# Designing a minibinder against a MarR family regulator

The target is a DNA-binding transcriptional regulator of the MarR family, from Bacillaceae.

Target sequence: MIEEKEQIQRFMASLREIRKLMDQVIRVIATEMDSTPLQLFVLSYLGKNPDQSLKHLADELKVSNSTMSGVVDRLVQSNLVKRDRSSEDRRVLVMNLTEEGKDKQNQFKDFFYKRLEEVEQLPEEDMETLLSLHQKVIAQIKKGSLTHE

Starting binder: DDDELEEIYEELEELMEEAAKKGNKKGRLGAFFLYLMALMAAAIQYDFEQRIEDAIEKNGEDKEEVRRIIEEAEEDRKRAMRFLKFMINIFSD

The binder has 93 residues and meets the target mainly through two helices. Helix 2 lays hydrophobic side chains against target residues including L15, I18, H134 and I138. Helix 3 sets F83, F86 and F91 against a surface that includes target M22, F41 and F112. Salt bridges reach the target's R16, K62, E124 and K142.

All structures and outcomes here are computed, and none has been confirmed by experiment. Each design is compared with the reference, the best design so far, which is initially the starting binder.

## 1. M37T and Y46L

M37T with Y46L makes no difference to predicted binding, so the reference stays. On helix 2, threonine gives up methionine's contact with target M22, while leucine keeps target M12 but loses I8. New contacts elsewhere, such as binder F83 against target I26, may compensate.

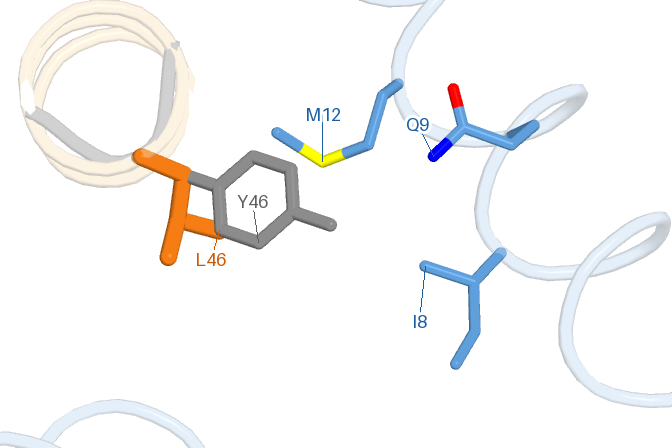
Y46L beside target I8, Q9 and M12, with the old side chain gray, the new one orange and target residues blue. These views use one predicted model apiece and draw its polar contacts as dashes; the text follows the consensus of the predictions, so the two can differ.

## 2. L36I and R67A

With L36I and R67A, predicted affinity stays about where it was, and neither edit is kept. Isoleucine, an isomer of leucine, preserves helix 2's packing against target I18. Position 67 on helix 3 has no lasting contact with the target as either residue.

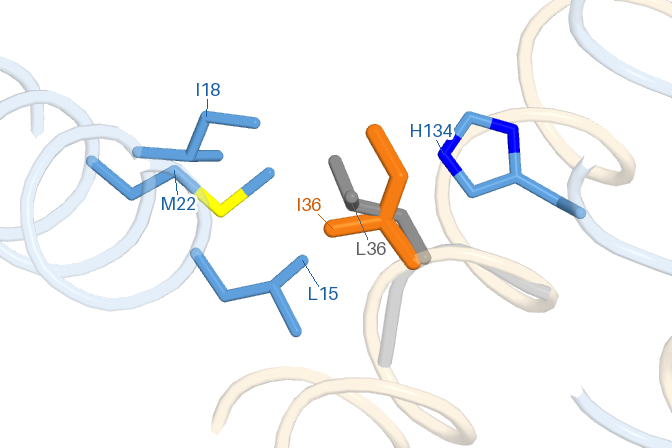
L36I among target L15, I18, M22 and H134.

## 3. D47E and F91M

Under D47E and F91M, modelled binding is worse, and the pair is dropped. The longer glutamate keeps the salt bridge to target R16 but no longer packs against it. Methionine retains target F112 and L116 but loses Y113, perhaps because an aromatic ring fills this patch better. Either edit could be responsible.

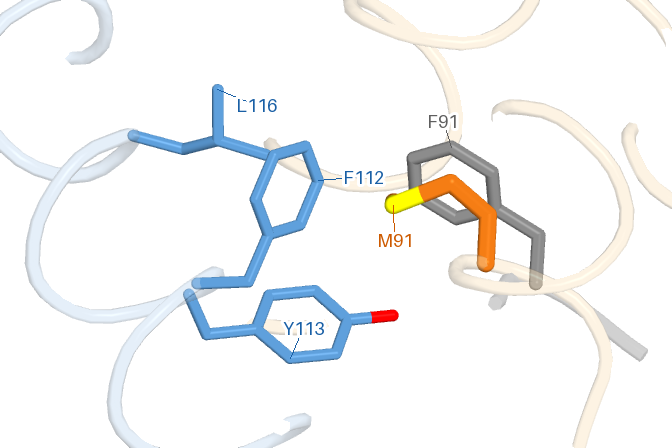
F91M beside target F112, Y113 and L116.

## 4. E4P and Y35M

For E4P with Y35M, the prediction is essentially unchanged, as is the reference. Proline removes helix 1's salt bridge to target K62. On helix 2, methionine keeps target Q135 and I138 and trades L131 for H134. Neither the bridge nor the tyrosine ring appears essential.

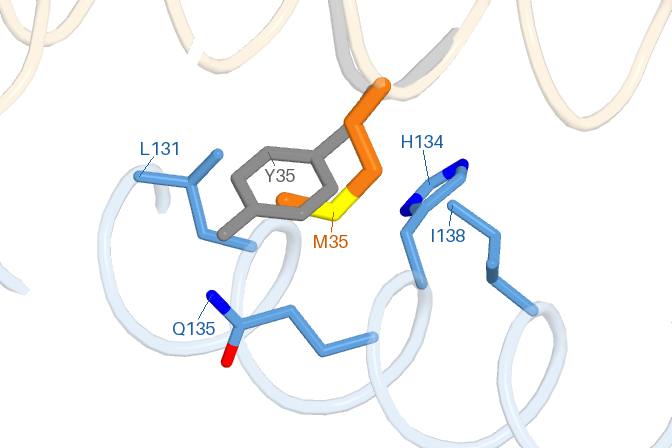
Y35M near target L131, H134, Q135 and I138.

## 5. A43Q

With A43Q, predicted affinity rises, and this design becomes the reference. Alanine on helix 2 touches only target L15. Glutamine also packs against target M12 and R16 and hydrogen bonds to R19. The likely advantage is a side chain that covers nonpolar surface with its stem and offers arginine a hydrogen bond acceptor at its tip.

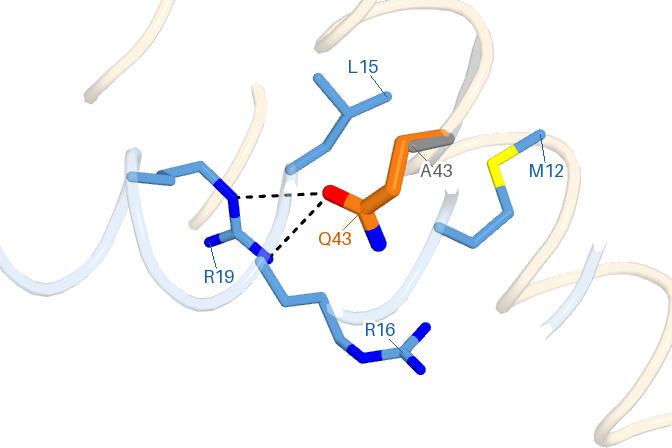
A43Q among target M12, L15, R16 and R19.

## 6. L29A and L36V

Under L29A and L36V, computed binding is far worse, and both are discarded. In the reference, binder L29 only grazes target Y113 and E120, and alanine's contacts are just as faint. Valine at 36 still meets target I18. These local changes hardly explain the loss, but the whole binder shifts, so shortening both side chains may disturb how helix 2 is seated.

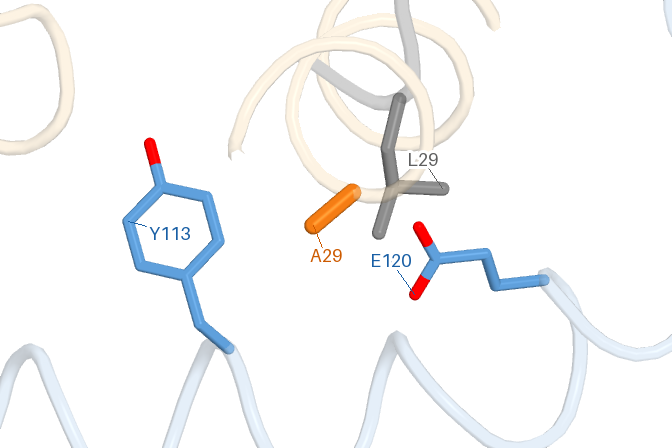
L29A near target Y113 and E120.

## 7. R28K and S92R

R28K with S92R comes out worse in the prediction and is not kept. Lysine retains the charge on helix 2 but loses arginine's salt bridge to target E124. On helix 3, serine's hydrogen bond to target K48 gives way to an arginine that brushes K48 and K109, where like charges may repel. The two costs cannot be separated.

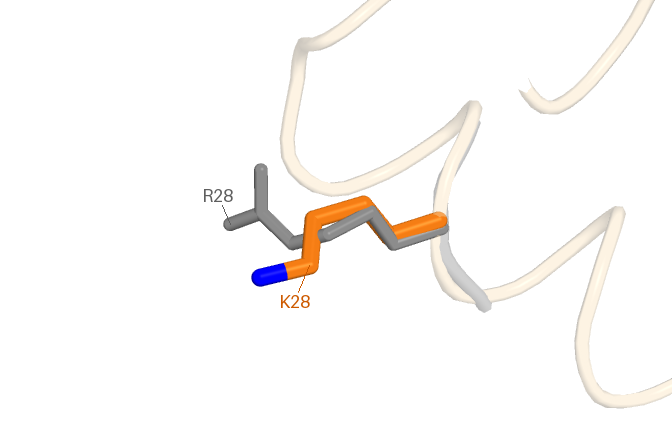
R28K, with the old binder laid onto the new pose and no target residue near enough to draw.

## 8. Q43W and F91Q

With Q43W and F91Q, predicted affinity falls, so the reference stands. Tryptophan packs against target L15, R16 and R19 but loses M12 and the hydrogen bond to R19. Glutamine at 91 exchanges packing on target F112, Y113 and L116 for a hydrogen bond to Y113. The binder also shifts, and either mismatch in size or polarity could contribute.

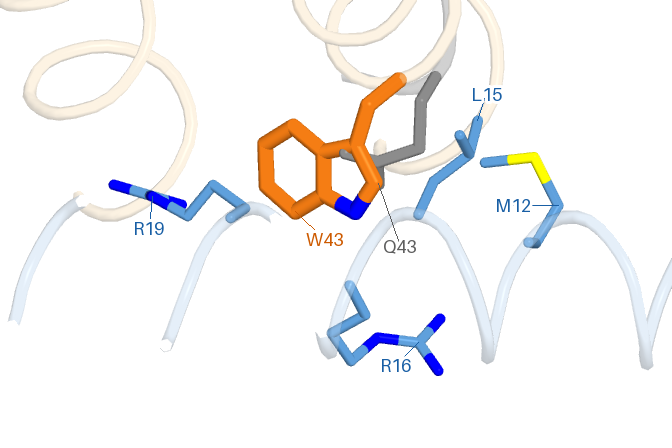
Q43W beside target M12, L15, R16 and R19.

## 9. L39V and I44V

Under L39V and I44V, modelled binding is worse, and the edits are set aside. Binder L39 sits among target F11, L15, H134, V137 and I138, and valine no longer reaches V137. At 44, firm packing against target R19 dwindles to a light touch. Each edit removes a carbon, which plausibly leaves helix 2 fitting more loosely.

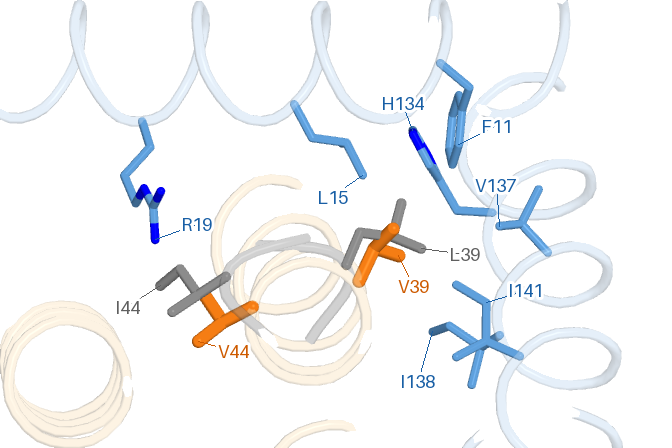
L39V and I44V with target F11, L15, R19, H134, V137, I138 and I141.

## 10. F32V and F86L

F32V with F86L brings no real change in predicted binding, and neither is adopted. Valine keeps target L130 and L131, loses M127 and meets H134 through a backbone hydrogen bond. Leucine keeps target F41 and gains L61 but leaves I26, L40, S44 and F108. New hydrogen bonds from binder K25 to the target backbone may offset the lost packing.

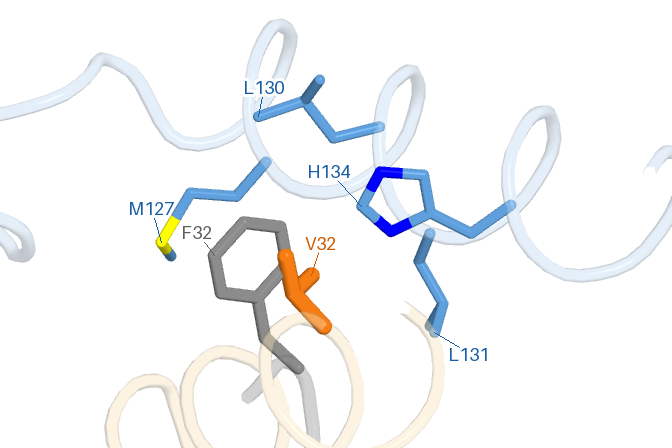
F32V near target M127, L130, L131 and H134.

## 11. K25P and F33M

With K25P and F33M, expected affinity holds level, and the reference remains. Proline gives up lysine's salt bridge to target E120, suggesting that this pairing adds little. Methionine covers target M22 and L116 as phenylalanine does, so a flexible hydrophobic side chain seems sufficient at 33.

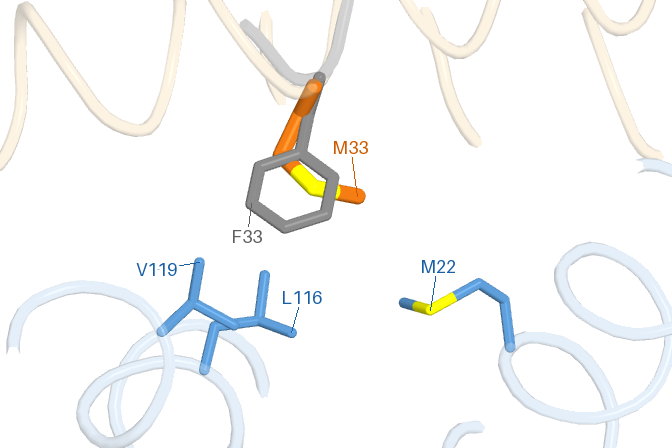
F33M beside target M22, L116 and V119.

## 12. K26R

Under K26R, predicted binding is essentially unaffected, and the edit is left behind. Lysine on helix 2 has no persistent target contact, whereas arginine forms a salt bridge to target D110 and rests on Y113. Binder E4 and I44 lose contacts meanwhile, which may cancel any gain.

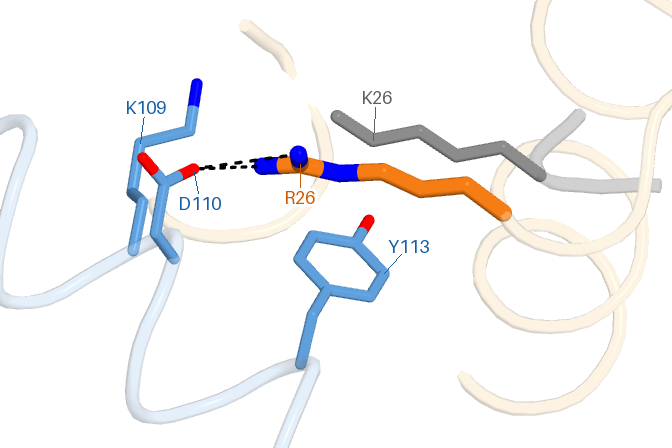
K26R near target K109, D110 and Y113.

## 13. Y35A and M40I

Y35A with M40I is predicted to bind far better and becomes the reference, retaining A43Q. Tyrosine's packing on target L131, Q135 and I138 and its hydrogen bond to Q135 disappear, and alanine meets H134 instead. Isoleucine keeps target R19 but releases I18, while binder L36 gains H134.

Less bulk may let helix 2 settle more snugly, which would fit the lack of gain with the still sizeable methionine at 35 in design 4. The contacts alone do not explain so large an improvement, however, and neither edit is tested alone.

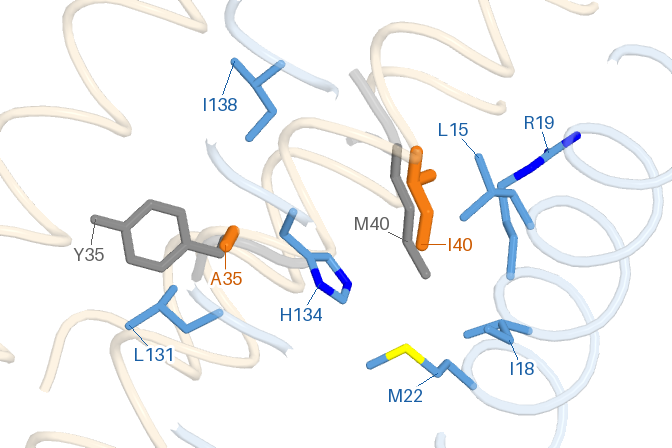
Y35A and M40I with target L15, I18, R19, M22, L131, H134 and I138.

## 14. M37H

With M37H, predicted affinity drops, so methionine stays. Histidine loses the contact with target M22. Threonine also loses it in design 1 without a net penalty, though alongside another edit and in an earlier reference. The cost may therefore come from fitting a larger polar ring here.

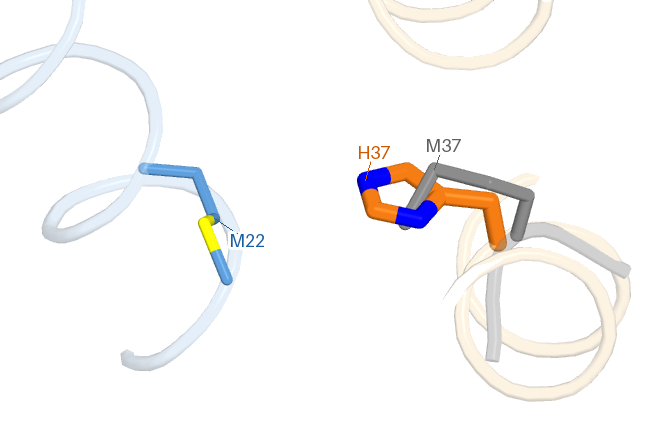
M37H near target M22.

## 15. K78Q

Under K78Q, computed binding is worse, and lysine is retained. Both residues pack against target K62 from helix 3, and removing a positive charge beside it might seem helpful, so the local contacts offer no explanation. Elsewhere, binder E4 and R82 lose their polar links to K62, which may contribute.

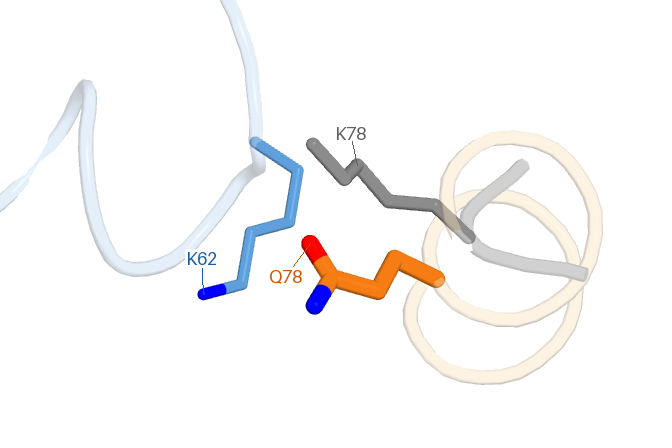
K78Q beside target K62.

## 16. A42L

A42L leaves predicted binding about the same and is not adopted. Leucine keeps alanine's contact with target I141 and adds M12, but binder L39 loses target I138, among other changes. The site seems to accept extra bulk without rewarding it.

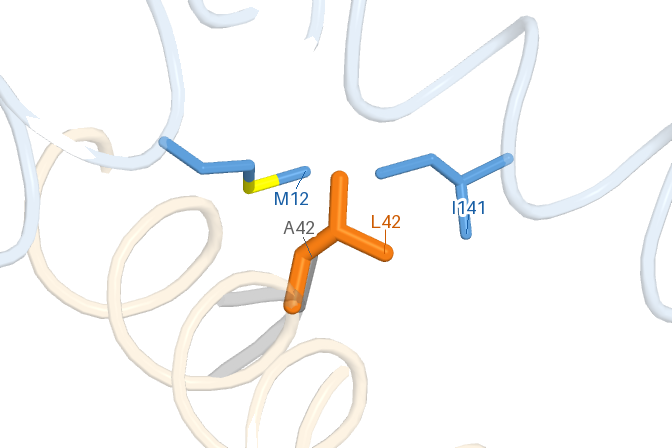
A42L beside target M12 and I141.

## The best design and what the target wants

The best design is design 13, which carries Y35A, M40I and A43Q. Its interface is modelled with confidence, and it is predicted to bind far better than the starting binder.

Final binder: DDDELEEIYEELEELMEEAAKKGNKKGRLGAFFLALMALIAAQIQYDFEQRIEDAIEKNGEDKEEVRRIIEEAEEDRKRAMRFLKFMINIFSD

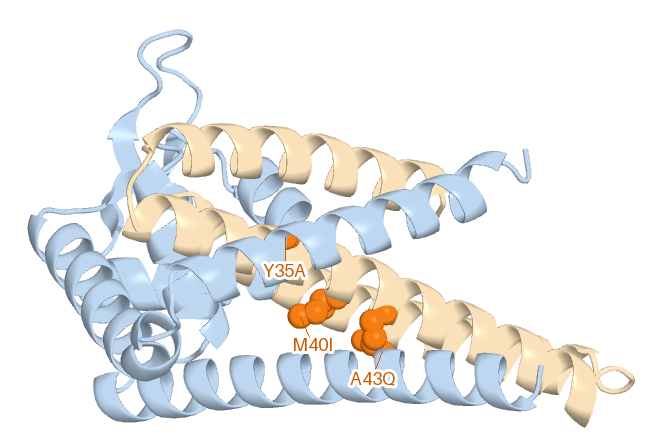
The final complex, with the target pale blue, the binder pale orange and side chains that differ from the start as orange spheres.

The predictions favor a closely fitted, largely hydrophobic helix 2. Glutamine at binder position 43, reaching target R19, is the one gain isolated to a single edit. Alanine at 35, facing target H134, and isoleucine at 40, facing R19, are favored together. Binder L39 and I44 are best kept at full length, L29 and L36 should not be shortened together, and methionine is preferred to histidine at 37.

On helix 3, the predictions favor keeping K78 and an aromatic F91 against target F112 and L116, although both replacements of F91 come with other edits. Binder F83, F86, M87 and I90 complete this hydrophobic face. Among polar contacts, the evidence from paired edits supports keeping binder R28 with target E124, D47 with R16 and S92 with K48, and avoiding a positive charge at 92.

Binder positions 32, 33, 42, 46 and 86 appear to tolerate some change in hydrophobic size. Extra bulk or an additional salt bridge does not by itself raise predicted affinity, and fit seems to matter more than the number of contacts.